# Designing a minibinder against an archaeal RelE/ParE family toxin

The target was a type II toxin-antitoxin system RelE/ParE family toxin from a Thermoproteota archaeon.

Target sequence: MNERPKFKLFATESFLKDLERVPKEVKRRIKQRIQEIREDPFREERVREYKNVFKTRIGDYRLAYRVEEDSIILIIVEKRGKIYEELKRRLKGH

Starting binder sequence: EEEEEEEEVGGFRFVYSKRTKIFYVDVENGDTGAFRRRLRESRRDPERYRILRHVARLLALLQ

A model of the two together, with the target as the first chain:
């Protein structure tokens, strides 16, 4: 039985540190959303300023990631008021 | 010293790059019990333990 391969999942160390500040209930929702993103990462909202960067809403939080080939790189999870400034800092040095 | 190394622990494949600080984890083929055993054994090596703890956090988020 053949299934299409799911996207490989990468995470930045900064993203993993972001998770330490996220409430448990929100982490559960992030987990569910990541599984959906792995099935089709292109359905989420694009961040036009950056190539292949997408974002999704999880309550008051935003999750941003980049898609490269068959991979998803988790970059940030942060409250909506701060995500664009922090995303700029994390992506501009690269 | 700046090279990426792909590793397999408990059936989970991962890459950690010191330069980019990126972790890759393939969650499809691993054995959580075997991974936890290897994590426990790594306590003797602080740098190794730190890396595997990050992998464990990502696995817990995805499983």
């Amino acid at each position: 039985m053949n299934e299409r391969p799911k996207f490989k999942l990468f995470a930045t160390e900064s993203f993993l540190k972001d998770l330490e500040r996220v409430p448990k209930e929100v982490k559960r929702r992030i987990k569910q959303r990541i599984q959906e993103i792995r099935e089709d990462p292109f359905r989420e909202e694009r961040v036009r300023e950056y190539k292949n960067v997408f974002k999704t809403r999880i309550g008051d939080y935003r999750l941003a990631y980049r898609v490269e080939e068959d991979s998803i790189i988790l970059i940030i999870v942060e409250k909506r008021g701060k995500i664009y400034e922090e995303l700029k800092r994390r992506l501009k040095g690269h | 010293e700046e090279e990426e190394e792909e590793e397999e622990v408990g059936g989970f494949r991962f890459v950690y790059s010191k330069r980019t600080k990126i972790f890759y984890v393939d969650v499809e083929n691993g054995d959580t019990g075997a991974f936890r055993r290897r994590l426990r054994e790594s306590r003797r090596d602080p740098e190794r333990y730190r890396i595997l703890r990050h992998v464990a956090r990502l696995l817990a988020l995805l499983q």

All structures and binding outcomes described here were computed, not measured.

## The second helix and the third strand

Incorporating L61Q into the binder was predicted to reduce affinity. In the starting design, Leu61 of the second helix rested against the target's Phe15, Lys31 and Ile34, whereas the variant could not be placed reliably on the target. Glutamine is close to leucine in size, but its polar amide probably suited this largely hydrophobic patch poorly. The starting design remained the reference, meaning the best design so far.

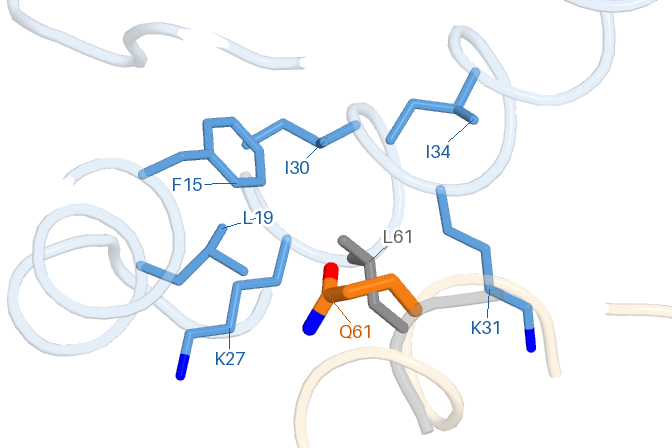
L61Q overlaid on the reference pose, with the old side chain in gray, the new one in orange, and target Phe15, Leu19, Lys27, Ile30, Lys31 and Ile34 in blue. These views use one predicted model apiece and draw its polar contacts as dashes; the text counts only contacts that most of the models share.

The modelled interaction between the target and the Y24I/H54N variant was essentially unaffected. On the binder's third strand, Tyr24 had lain against target Lys8 and Phe10, while Ile24 made a backbone hydrogen bond with target Leu9. In the helix, His54 had touched target Glu13 and Leu16; Asn54 hydrogen-bonded to the former and still touched the latter. Binder Lys21 and Phe23 lost their backbone bonds to target Glu13 and Ala11. Gains and losses may have cancelled, and the pair was not kept.

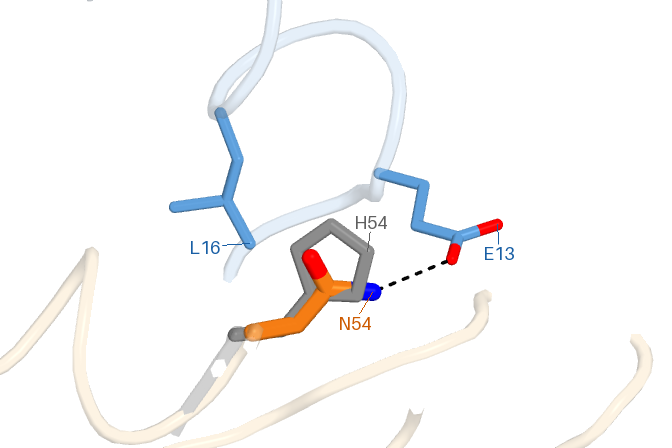
H54N beside target Glu13 and Leu16.

The binder was changed by R57K, and a large enhancement of predicted binding followed. Arg57, in the second helix, had packed against target Glu20 and formed a salt bridge with it. Lysine preserved both interactions, and also touched target Leu16 and hydrogen-bonded to its backbone, although binder Leu58 lost contact with that residue. The compact amine may have fitted closer to the target helix than the broad guanidinium group. This variant became the reference.

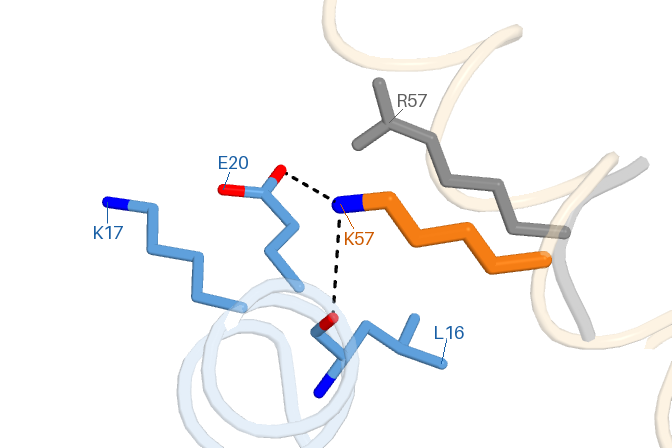
R57K with target Leu16, Lys17 and Glu20.

Introducing K21Y was predicted to lower affinity sharply. Lys21, on the binder's third strand, had shared a backbone hydrogen bond with target Glu13. Tyrosine lay against target Ile73 instead, and binder Phe23 also lost touch with Glu13. The aromatic ring seemingly drew the strand out of position, as a side chain can do even when the bond at stake belongs to the backbone. Lys21 stayed.

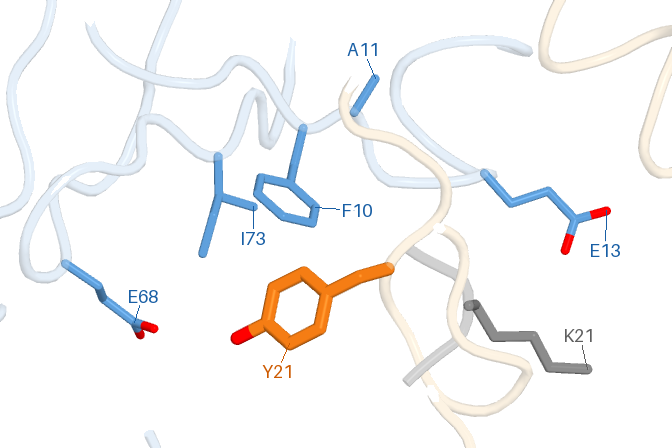
K21Y among target Phe10, Ala11, Glu13, Glu68 and Ile73.

The computed interaction with the L58W/L61Q variant suffered greatly. In the reference helix, Leu58 touched target Ala11, and Leu61 touched target Phe15, Leu19 and Ile34. The variant had no dependable bound structure and was discarded. Tryptophan may have crowded the interface, but L61Q had already been unfavorable alone, so the share due to each was unclear.

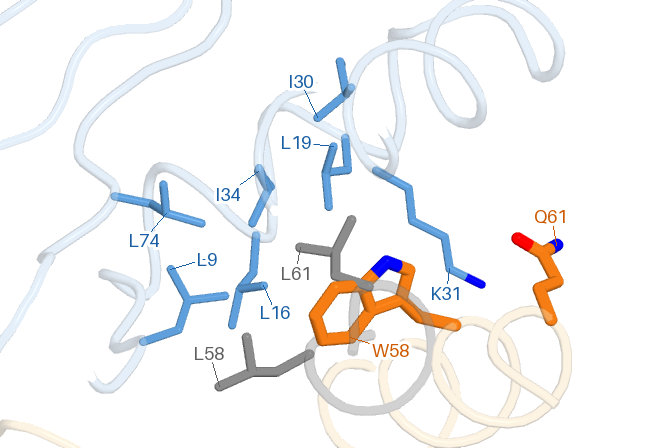
L58W/L61Q superimposed on the reference pose, with target Leu9, Leu16, Leu19, Ile30, Lys31, Ile34 and Leu74.

The binder next received H54N alone, and predicted binding was enhanced. In this reference, His54 hydrogen-bonded to target Glu13 and packed against Glu13, Leu16 and Lys17. Asparagine retained just the hydrogen bond and the Leu16 contact, suggesting that a small polar group fitted here more comfortably than a ring. H54N was carried forward. Its earlier neutral showing could have reflected either the accompanying Y24I or the absence of R57K.

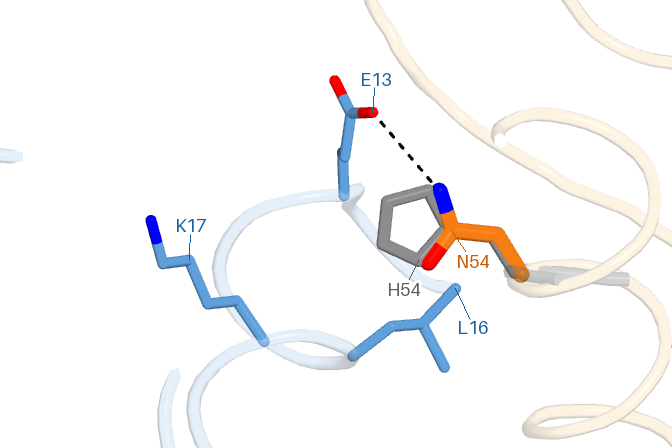
H54N with target Glu13, Leu16 and Lys17.

Incorporating L61E was predicted to reduce affinity severely. Binder Leu61 had nestled against target Phe15, Leu19 and Ile34, and with glutamate no trustworthy binding arrangement emerged. Stripping water from a carboxylate to bury it among nonpolar groups is costly, which likely explained the result and agreed with the response to glutamine. Leucine was retained.

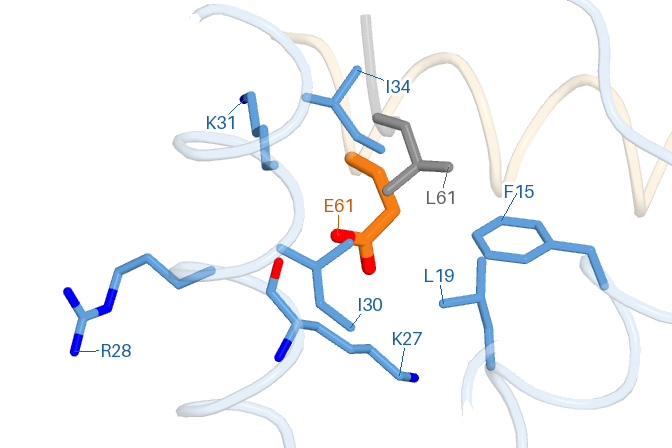
L61E overlaid on the reference pose, near target Phe15, Leu19, Lys27, Arg28, Ile30, Lys31 and Ile34.

## The strand edge, the helix tip and a loop

The predicted interaction between the target and the F23V variant suffered. Like Phe23 in the third strand, valine bonded to the backbone of target Ala11 and touched target Leu16, but it no longer reached target Glu13. Binder Tyr16 and Lys21 made new contacts with that glutamate, while binder Lys57 lost its bond to the Leu16 backbone. The phenyl ring probably filled space that valine could not, and the reference was unchanged.

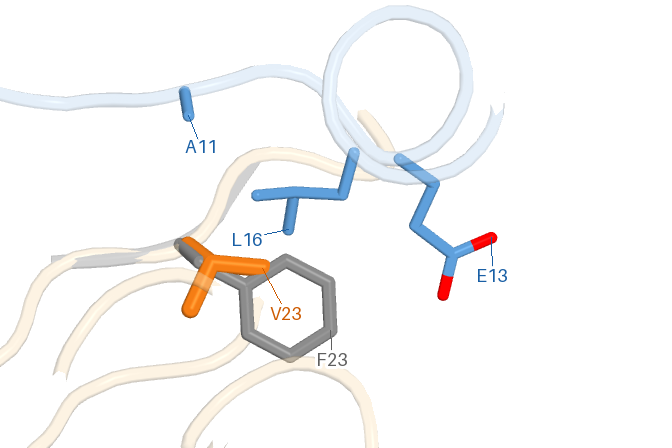
F23V beside target Ala11, Glu13 and Leu16.

The binder was altered by K21R/L62A, and computed binding improved. Arg21 kept the strand's backbone bond with target Glu13 and added packing and a salt bridge there. At the helix tip, Leu62 had touched target Leu9, whereas Ala62 bonded through its backbone to target Arg38. Binder Ile22 and Leu58 gained contacts with target Thr12 and Leu9, respectively, and a backbone bond to target Lys31 passed from binder Gln63 to Ala60. The new charge pair, the resettled helix or both could have helped. Both mutations entered the reference.

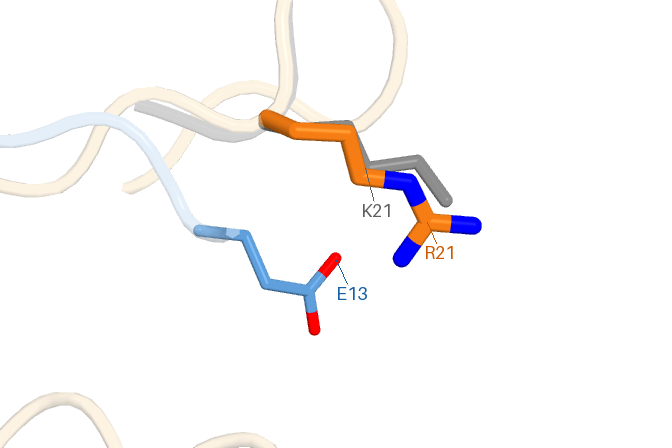
K21R next to target Glu13.

Adding N29G was not predicted to alter affinity appreciably. Neither asparagine nor glycine at this binder loop position made lasting contact with the target, so there was apparently little to gain or lose. The mutation was not adopted.

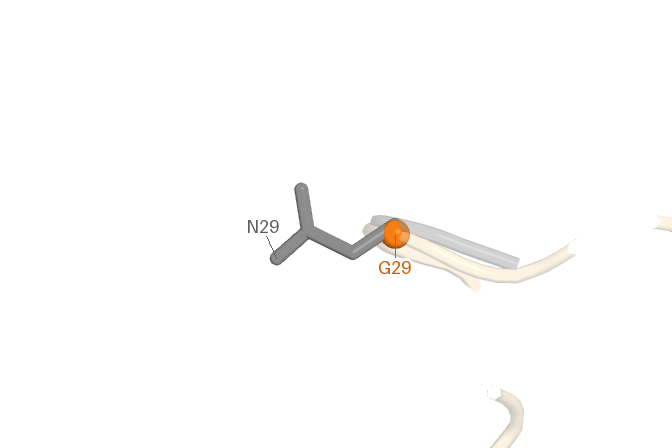
N29G, with no target residue near enough to be drawn.

The modelled interaction with the F23W/L58F variant deteriorated markedly. On the binder strand, Trp23 kept the backbone bond to target Ala11 and the contact with Leu16, but lost Glu13. On the helix, Phe58 added target Phe10 and Leu16 to the Leu9 and Ala11 that leucine had touched. Meanwhile, binder Ile22 left target Thr12, and binder Lys57 lost its bond to the target backbone. Enlarging both residues may have overfilled their shared space, and the pair was rejected.

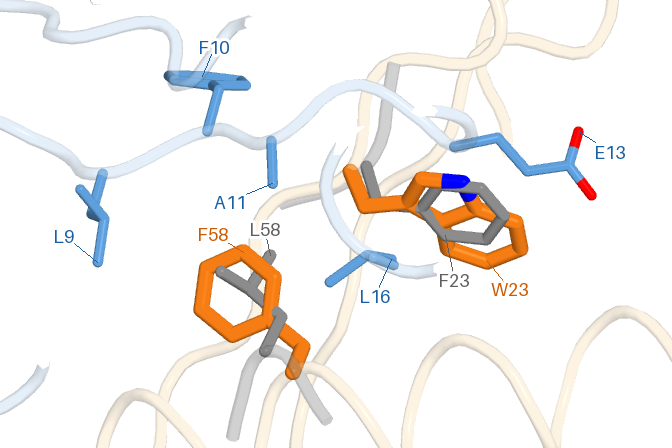
F23W/L58F with target Leu9, Phe10, Ala11, Glu13 and Leu16.

The binder was changed by I22V/N54Q, and a large impairment of predicted binding followed. Ile22 on the strand had spanned target Phe10, Thr12 and Ile73, but valine reached only Phe10. Gln54 on the helix still touched target Leu16 but lacked asparagine's hydrogen bond to Glu13. Each mutation amounted to a single methylene group, suggesting that exact reach mattered at one or both sites. Neither was kept.

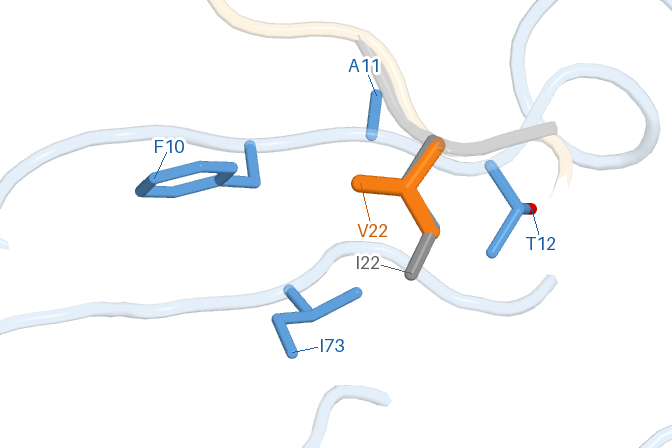
I22V with target Phe10, Ala11, Thr12 and Ile73.

Incorporating Y24L/A62E was predicted to cut affinity substantially. Binder Leu24 retained tyrosine's contact with target Phe10 but not Lys8. Binder Glu62 replaced alanine's backbone bond to target Arg38 with a salt bridge and touched target Leu9. Elsewhere, binder Ile22 and Leu61 parted from target Thr12 and Lys31, and binder Lys57 lost its bond to the target backbone. The added charge pair apparently could not offset these losses, although neither mutation could be singled out. The reference stood.

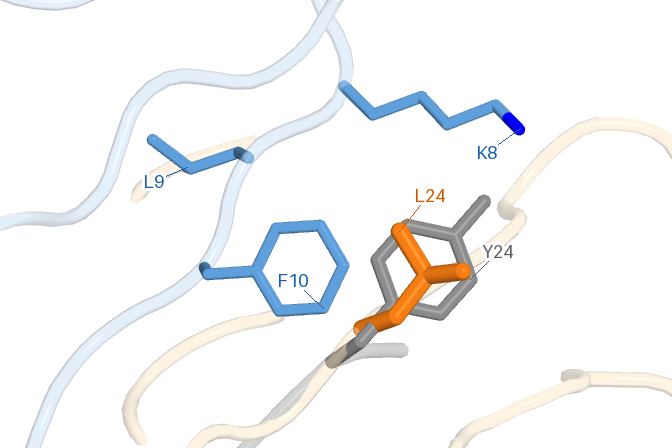
Y24L beside target Lys8, Leu9 and Phe10.

The computed interaction between the target and the I22R/L61K variant suffered heavily. Binder Ile22 had covered target Phe10, Thr12 and Ile73, and binder Leu61 had met target Leu19, Lys31 and Ile34. With positive charges facing both largely nonpolar patches, the binder's placement became uncertain. This was consistent with the other polar replacements of Leu61, though Arg22 may have contributed too. The variant was dropped.

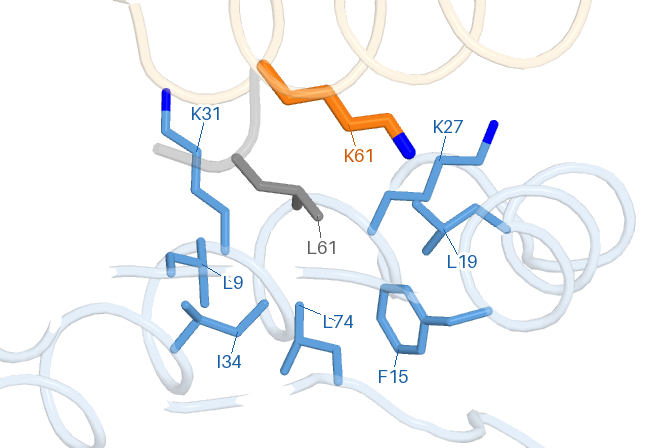
L61K superimposed on the reference pose, with target Leu9, Phe15, Leu19, Lys27, Lys31, Ile34 and Leu74.

## Outlying positions and the central helix face

The binder received E5I/D31S, and an enhancement of predicted binding followed. Position 5 in the first strand and position 31 in a loop had no persistent target contact before or after, although binder Tyr16 gained a hydrogen bond to target Glu13. Direct contacts did not explain the result; removing the negative charges, or placing a strand-favoring isoleucine in the sheet, may have acted indirectly. Both mutations were carried forward.

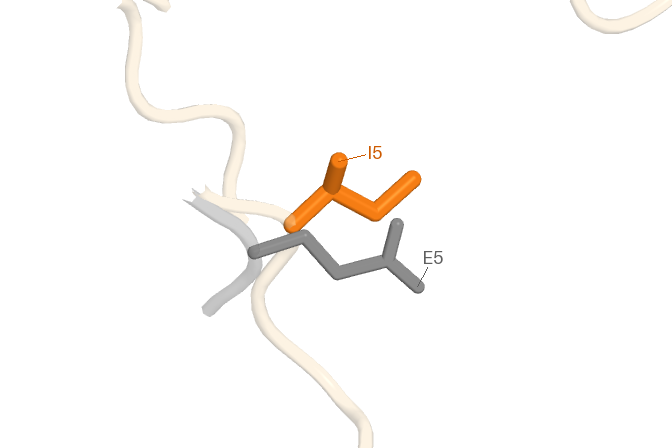
E5I, with no target residue close enough to show.

Introducing N29G into this new reference left expected affinity about the same. The binder's loop position again stayed clear of the target with either residue, and Asn29 was retained.

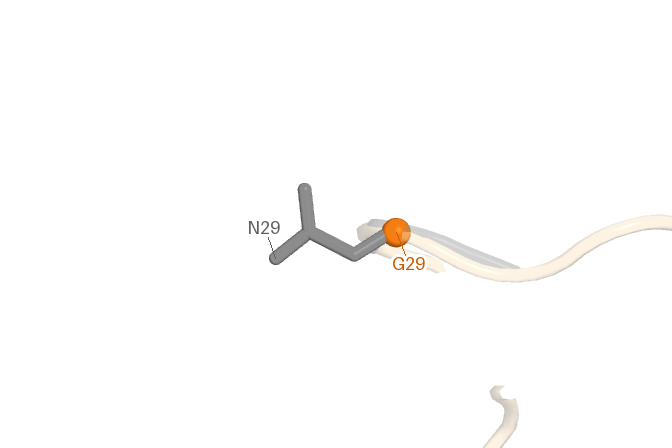
N29G, with no target residue within drawing range.

The modelled interaction with the L58F variant was largely unaffected. Binder Phe58 kept leucine's contacts with target Leu9 and Ala11 and added Phe10, but binder Leu61 lost its packing against target Lys31 and its backbone bond to target Gln35. The exchange appeared roughly even, and Leu58 stayed. This suggested that the earlier F23W/L58F penalty came from tryptophan or the combination, although the reference had changed since.

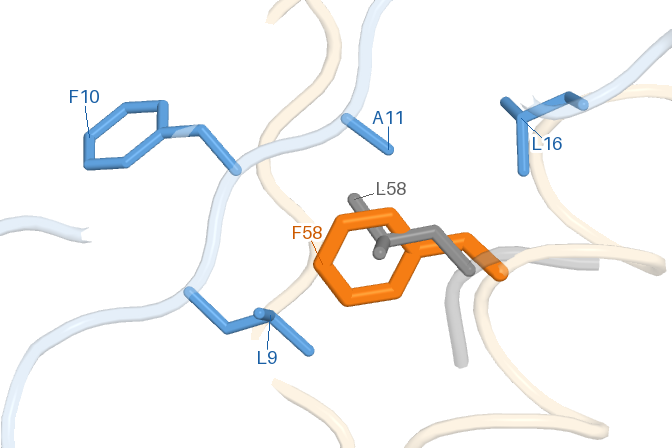
L58F among target Leu9, Phe10, Ala11 and Leu16.

## The binder strands around target Glu13

The binder was changed by Y16K/Y24R, and predicted binding was strongly impaired. Tyr16, on the second strand, had hydrogen-bonded to target Glu13, whereas lysine found no stable partner despite its complementary charge. Binder Arg24 kept the contact with target Phe10 but lost Lys8, perhaps through charge repulsion. Binder Ile22 and Leu61 also separated from target Thr12 and Phe15. Either tyrosine could have mattered, and both were retained.

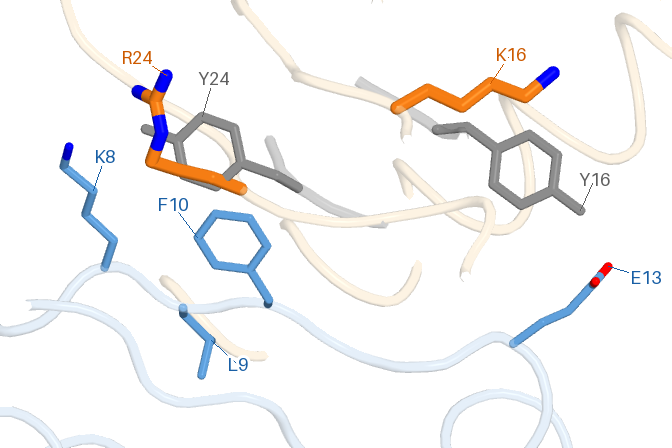
Y16K/Y24R with target Lys8, Leu9, Phe10 and Glu13.

Incorporating R21L was predicted to reduce affinity greatly. Leucine preserved the third strand's backbone bond to target Glu13 and packed against that residue, but arginine's salt bridge disappeared, along with the hydrogen bond from binder Tyr16. Nonpolar contact seemed a poor substitute for polar partners around this carboxylate. Arg21 was kept.

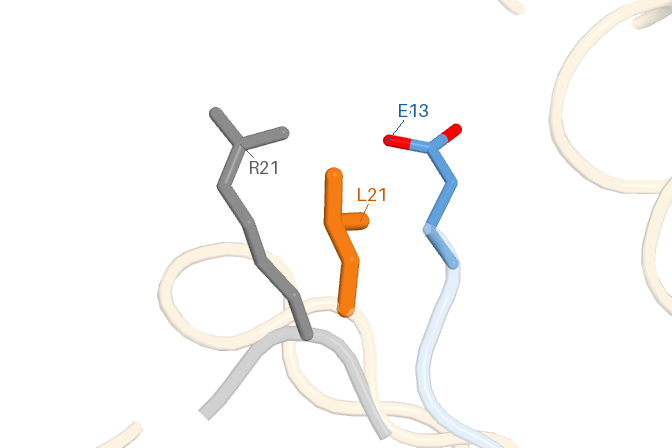
R21L next to target Glu13.

## The interface as a whole

The best design overall carried E5I/K21R/D31S/H54N/R57K/L62A. It was predicted to bind far better than the starting design, and its interface was modelled with confidence.

Final binder sequence: EEEEIEEEVGGFRFVYSKRTRIFYVDVENGSTGAFRRRLRESRRDPERYRILRNVAKLLALAQ

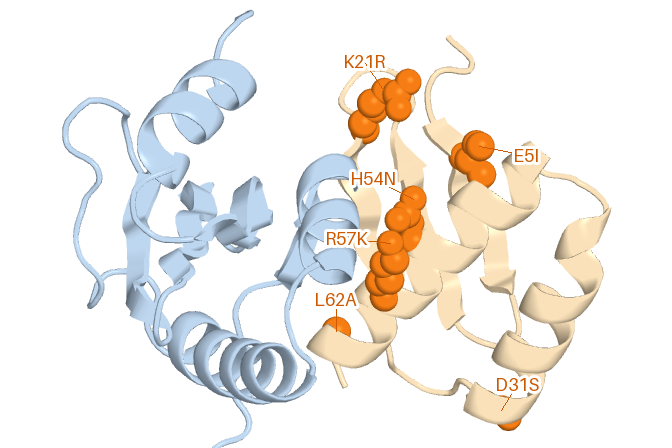
The whole final complex, with the target in pale blue, the binder in pale orange and the side chains that differ from the start as orange spheres.

The predictions favored a binder whose third strand paired with the target backbone at Ala11 and Glu13, and whose side chains surrounded target Glu13 with polar partners: salt bridges from Arg21 and Arg50, and hydrogen bonds from Tyr16 and Asn54. Asparagine was preferred to histidine at binder position 54, and lysine was strongly preferred to arginine at position 57, where it engaged both Leu16 and Glu20 of the target.

They also favored nonpolar packing of suitable size. Binder Ile22 and Tyr24 lay against target Phe10, binder Phe23 against target Leu16, and binder Leu61 against target Phe15, Lys31 and Ile34. Binder position 58 accepted leucine or phenylalanine, while the support for Ala62, Ile5 and Ser31 came only from paired mutations.

The clearest things to avoid in the binder were a polar or charged residue at position 61, tyrosine or leucine at position 21, and shrinking Phe23 to valine. Paired mutations also cautioned, less specifically, against enlarging positions 23 and 58 together, shortening or charging Ile22, lengthening Asn54, and the combinations Y24L/A62E and Y16K/Y24R.